Student: A glutamine on one helix of this hydrolase lies right under the starting nanobody, touched by both its loops and its framework. How does the binder fit around it?
The hydrolase target is: MIIAVDFDGTLHTGQWPTIGATTPYAVEVMNKLKADGHYLVIWTCRAGDQLTEAINWLQEKGIPFNRINDNHPESVAKYGGNARKVYADLYIDDKQVGGLPPWRDIYEMLGHEEK
The starting nanobody is: QVQLVESGGGLVQAGGSLRLSCAASGAVSRLINTTWFRQAPGKEREFVAAVRASNGKTTYLPSVKGRFTISRDNAKNTVYLQMSSLKPEDTAVYYCGGVAYTGDDYYSVEQYWGQGTQVTVSS

Tutor: That is target Q59, numbering sequentially along each chain rather than by an antibody scheme. Binder T35 hydrogen-bonds to it, while F47 and V99 rest against it. Further along CDR3, the binder's backbone pairs with the target loop at N66 and I68. All structures and binding effects here are computed, not measured. Each trial is compared with the parent sequence, meaning the best design so far.

Student: In what direction, if any, would T35L move predicted binding?

Tutor: It stays about where it is. In CDR1, leucine gives up threonine's hydrogen bond to target Q59 and packs against that residue instead, while binder Q111 gains a bond to the backbone of target F65. The exchange seems roughly even, and the parent stays.

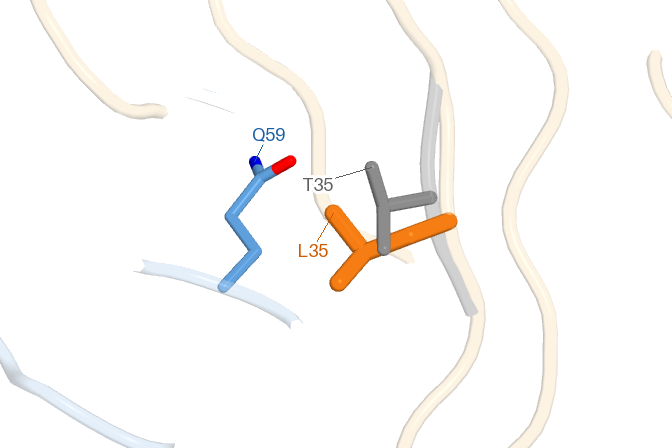
T35L beside target Q59, with the old side chain gray, the new one orange and target residues blue. Throughout, dashed lines are the polar contacts of just the one model drawn; only those that persist from model to model count as bonds in the text.

Student: What verdict would you give T102G?

Tutor: Unfavourable; predicted binding goes down. This CDR3 threonine only grazes target D70, yet with glycine the model cannot place the binder reliably. So faint a contact hardly explains that, though glycine may loosen the loop.

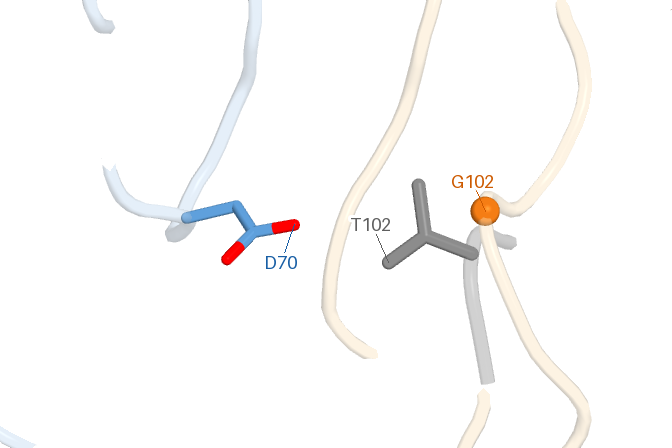
T102G and target D70.

Student: Would Q111W hurt the binder's grip?

Tutor: Yes, it is predicted to weaken it. Q111, in CDR3, lies against target F65 and pairs backbone to backbone with N66. Tryptophan leaves no trustworthy pose to inspect, but its large ring may not fit beside that pairing.

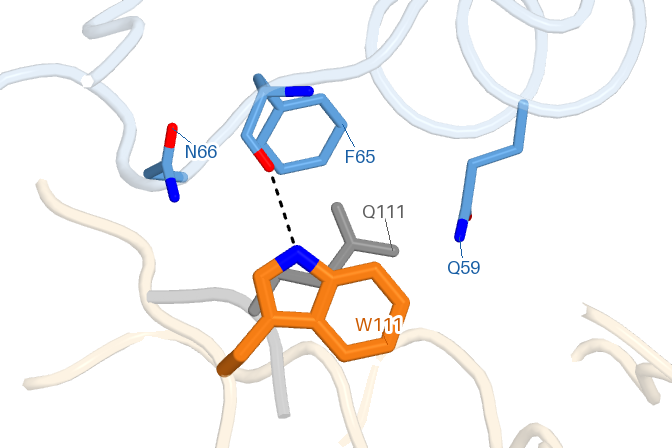
Q111W with target Q59, F65 and N66.

Student: Which way would Y106G move binding?

Tutor: Upward, by prediction. The CDR3 tyrosine has no stable contact with the target, whereas glycine just brushes target A47, G48 and L51. Losing the ring may let the loop approach more closely or bend more easily. Y106G enters the parent sequence.

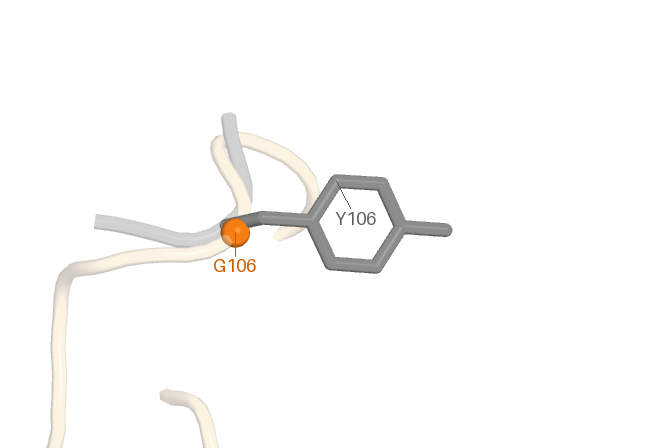
Y106G, with no target residue near enough to be drawn.

Student: What is the verdict on S108D?

Tutor: Strongly unfavourable; predicted binding falls a long way. This CDR3 serine hydrogen-bonds to the backbone of target N69 and sits against D70. The aspartate variant has no dependable pose, plausibly because it brings one negative charge up to another.

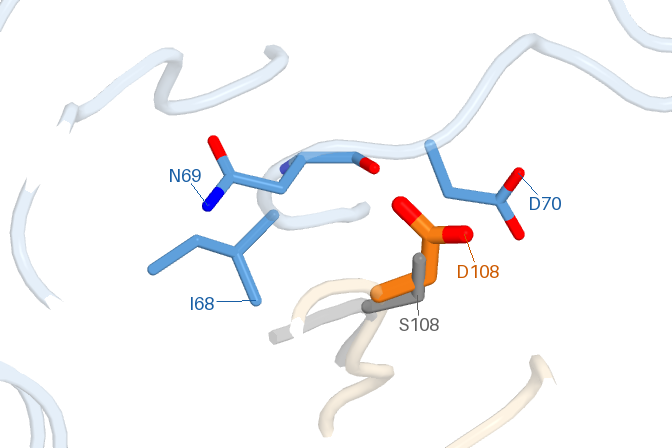
S108D with target I68, N69 and D70.

Student: Would V109A hurt the grip?

Tutor: No, it is predicted to improve it. Valine here in CDR3 touches target I55 and I68 and shares a backbone hydrogen bond with I68. Alanine lets go of I55 but keeps both links to I68. Elsewhere, binder I32 meets I55 and binder R52 forms a salt bridge with target E60, although hydrogen bonds to target Q59 and D70 disappear. The smaller side chain perhaps lets the binder settle differently. V109A is carried forward.

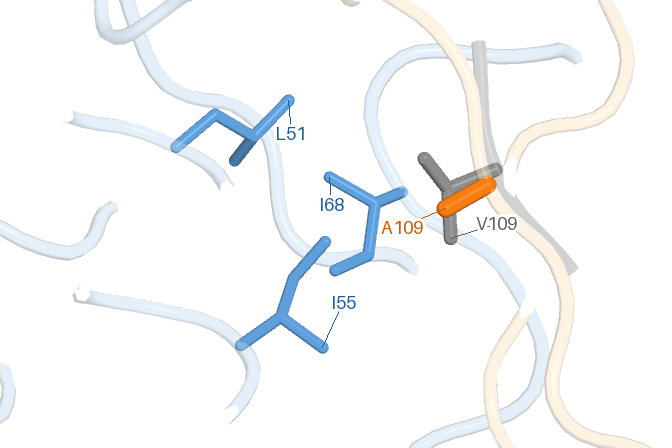
V109A with target L51, I55 and I68.

Student: In what direction would R52Y take binding?

Tutor: Downward, in the model. Binder R52, in CDR2, leans on target N56 and pairs its charge with E60. Tyrosine still reaches both, but offers E60 only a neutral hydrogen bond, and binder T35 and F47 lose their packing on target Q59. The positive charge seems to matter.

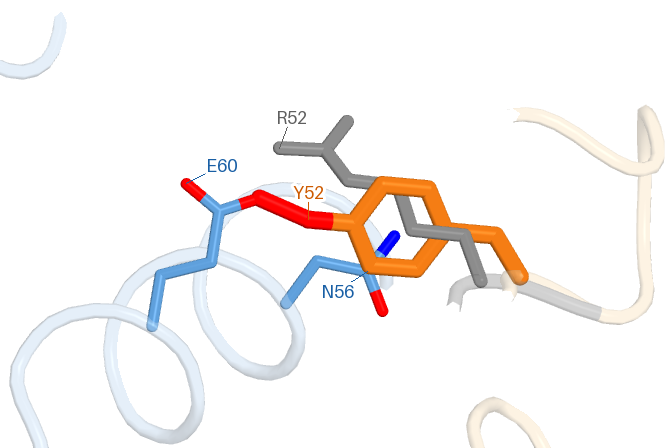
R52Y with target N56 and E60.

Student: How would you judge Y107T?

Tutor: Neutral; predicted binding is flat. This CDR3 residue bonds to target N69 through its own backbone, which threonine does equally well. Its neighbour S108 swaps a hydrogen bond to N69 for simple packing. The ring appears dispensable in this parent, which remains unchanged.

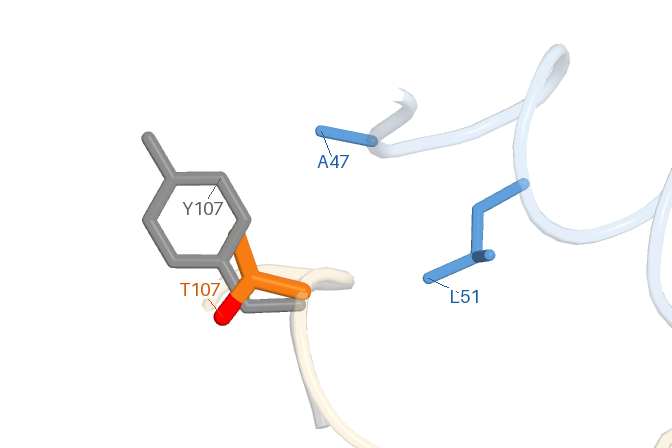
Y107T with target A47 and L51.

Student: Would S108N weaken the hold on the target?

Tutor: No, predicted binding holds steady. Like serine, asparagine bonds to the backbone of target N69 and rests on D70. It is nearly aspartate's shape without the charge, which supports repulsion as the trouble with S108D. The parent keeps serine.

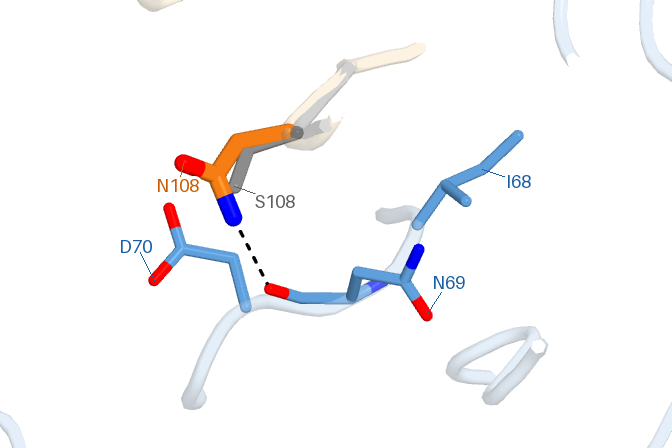
S108N with target I68, N69 and D70.

Student: Which way does binding go with S108G?

Tutor: Predicted binding goes down. Glycine loses serine's bond to target N69 and only skims I68, N69 and D70. Binder Y101 also loses contact with target G48 and L51, and new hydrogen bonds to target E60 and D70 apparently do not compensate. A side chain here may help keep CDR3 seated.

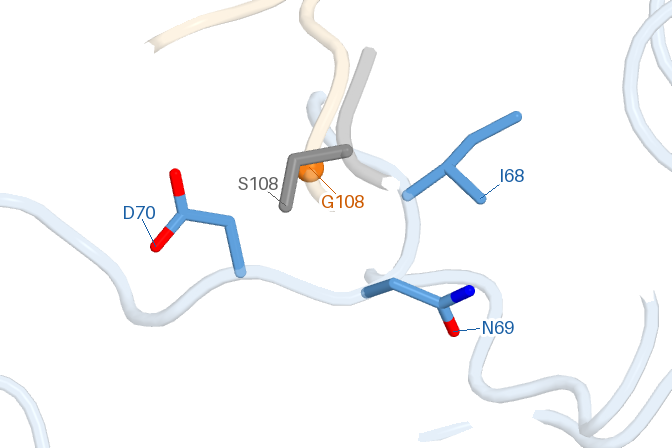
S108G with target I68, N69 and D70.

Student: What verdict does R52S get?

Tutor: Unfavourable, as modelled. Serine makes no lasting contact, so the packing on target N56 and the salt bridge to E60 both go, and binder Y101 slips from target L51. Together with the tyrosine trial, this suggests the position needs both reach and charge.

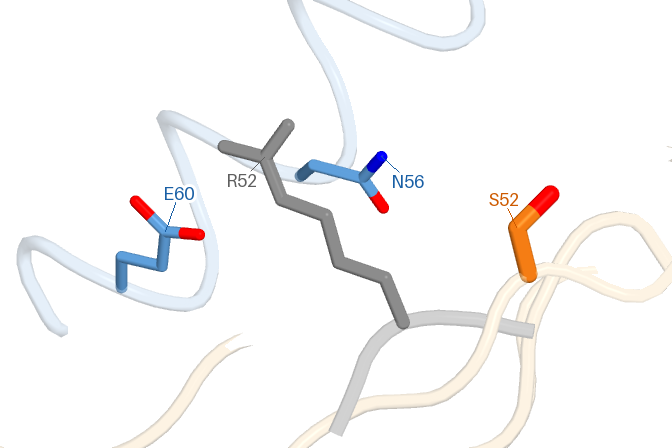
R52S with target N56 and E60.

Student: Would A109G cost the binder any grip?

Tutor: Yes, weaker binding is predicted. The backbone bond to target I68 survives, but the methyl group that packed on I68 is gone. Despite a few gains elsewhere, binder Y101 loses its contacts with target G48, L51 and T52. Since alanine outperforms both valine and glycine, a methyl looks like the best fit of those sizes.

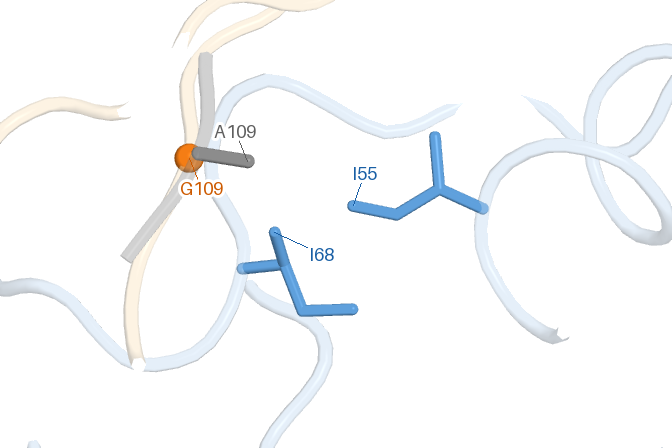
A109G with target I55 and I68.

Student: In what direction, if any, would Q111T shift binding?

Tutor: In neither, according to the prediction. In this parent, glutamine bonds to target Q59 as well as lying on F65. Threonine instead bonds to the backbone of F65 and packs on N66, preserving the backbone pairing with N66. A modest polar residue seems acceptable where tryptophan is not. The parent stands.

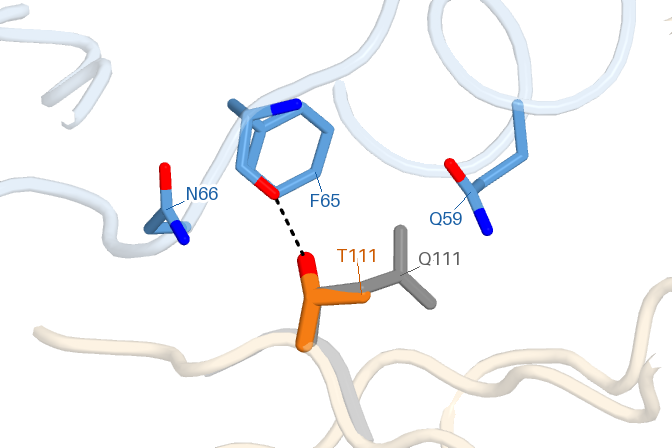
Q111T with target Q59, F65 and N66.

Student: What verdict would you give S108R?

Tutor: Favourable; predicted binding goes up. Arginine gives up serine's bond to the backbone of target N69 but stays against D70, and binder Y107 gains a hydrogen bond to the backbone of target T44. Positive charge near D70 would fit the pattern from aspartate and asparagine, although no salt bridge appears, so that remains an inference. S108R joins the parent sequence.

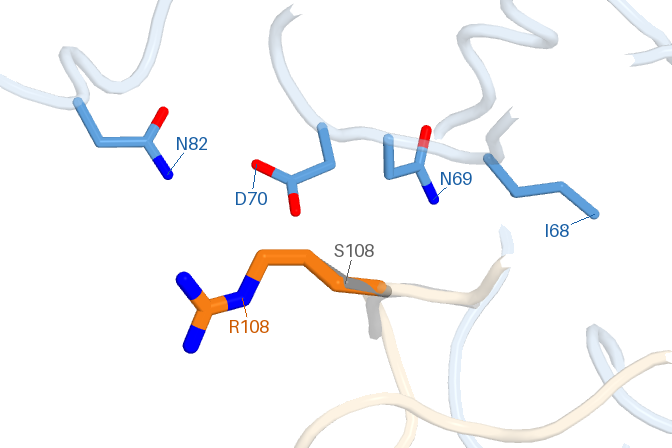
S108R with target I68, N69, D70 and N82.

Student: Would T102W hurt binding?

Tutor: Yes, the model expects it to. Threonine is only just in reach of target D70, and tryptophan, for all its bulk, merely grazes R67 and D70. Binder Y107 loses its bond to target T44. With glycine also worse, threonine may matter for the loop's shape more than for direct contact.

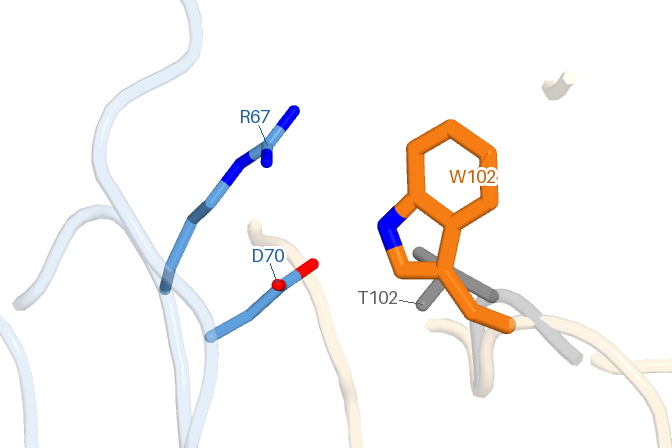
T102W with target R67 and D70.

Student: Where would V99L send binding?

Tutor: Sharply downward, by prediction. Valine, in CDR3, nestles among target I55, Q59 and F65. Leucine keeps I55 and F65 but loses Q59. Binder I32 comes off target I55, and the contacts around Q59 rearrange, with N33 and T35 losing their packing as N33 gains a hydrogen bond and F37 moves in. The longer side chain probably wedges the surfaces out of their close fit.

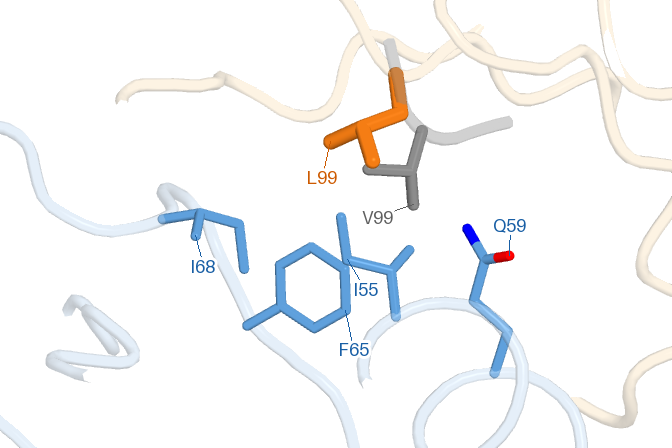
V99L with target I55, Q59, F65 and I68.

Student: And the verdict on I32L?

Tutor: Neutral; computed binding hardly changes. Either side chain at this CDR1 position packs on target I55, while binder T35 switches from packing on target Q59 to hydrogen-bonding with it. This spot seems less particular about branching, and the parent retains isoleucine.

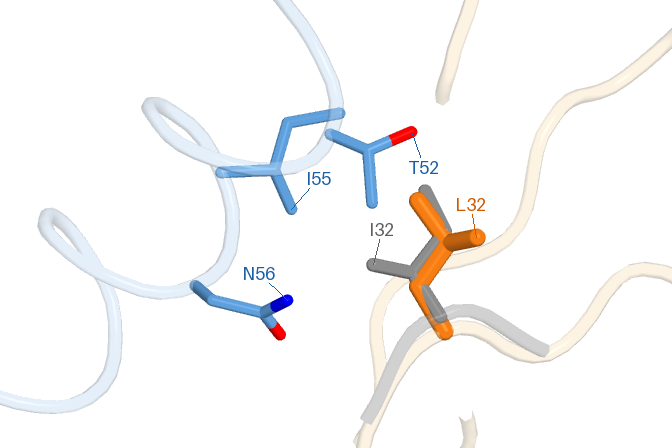
I32L with target T52, I55 and N56.

Student: Would V99T loosen the grip?

Tutor: No, predicted binding stays level. Threonine has nearly valine's shape, keeps the packing on target I55 and F65, and turns the Q59 contact into a hydrogen bond. Set beside leucine, this suggests that size and branching count for more here than being purely hydrophobic. Valine stays in the parent.

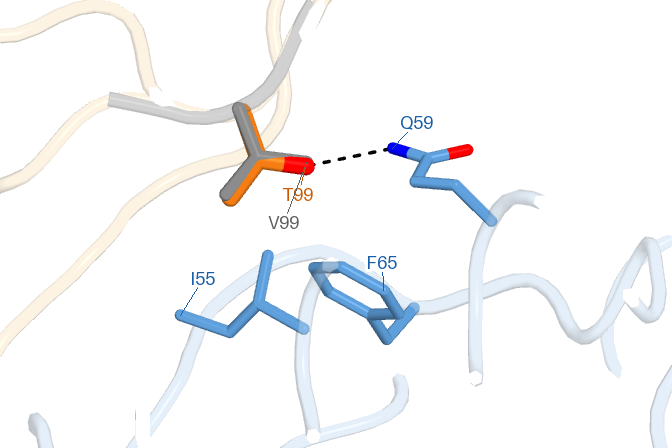
V99T with target I55, Q59 and F65.

Student: Which design comes out best overall?

Tutor: The one carrying Y106G/S108R/V109A, all in CDR3. It is predicted to bind far better than the start, with a confidently modelled interface.
Its sequence is: QVQLVESGGGLVQAGGSLRLSCAASGAVSRLINTTWFRQAPGKEREFVAAVRASNGKTTYLPSVKGRFTISRDNAKNTVYLQMSSLKPEDTAVYYCGGVAYTGDDGYRAEQYWGQGTQVTVSS

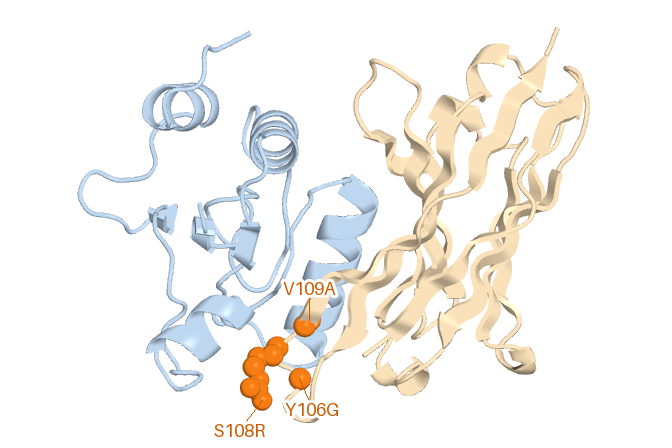
The whole final complex, with the target pale blue, the binder pale orange and side chains that differ from the start as orange spheres.

Student: So what does this target want from a binder?

Tutor: The predictions favour a CDR3 lying close along the target's loops, with the backbones of binder G106, Y107, A109 and Q111 bonding to target G48, N69, I68 and N66 respectively. That stretch does best with glycine at 106, alanine at 109 and arginine at 108 beside target D70. Binder E110 adds a salt bridge to target R67, though no trial tests it.

Against the helix, they favour a compact, beta-branched valine or threonine at binder 99, among target I55, Q59 and F65, and arginine at binder 52 facing E60. Isoleucine or leucine at binder 32 covers target I55. Binder Y101 lies across target L51, T52 and I55, and it loses contacts in several variants predicted to be weaker. Binder positions 35 and 107 show some tolerance.

Above all, the predictions argue against a negative charge at binder 108 and leucine at 99. They also disfavour tryptophan at 102 or 111, glycine at 102, 108 or 109, and giving up the positive charge at 52.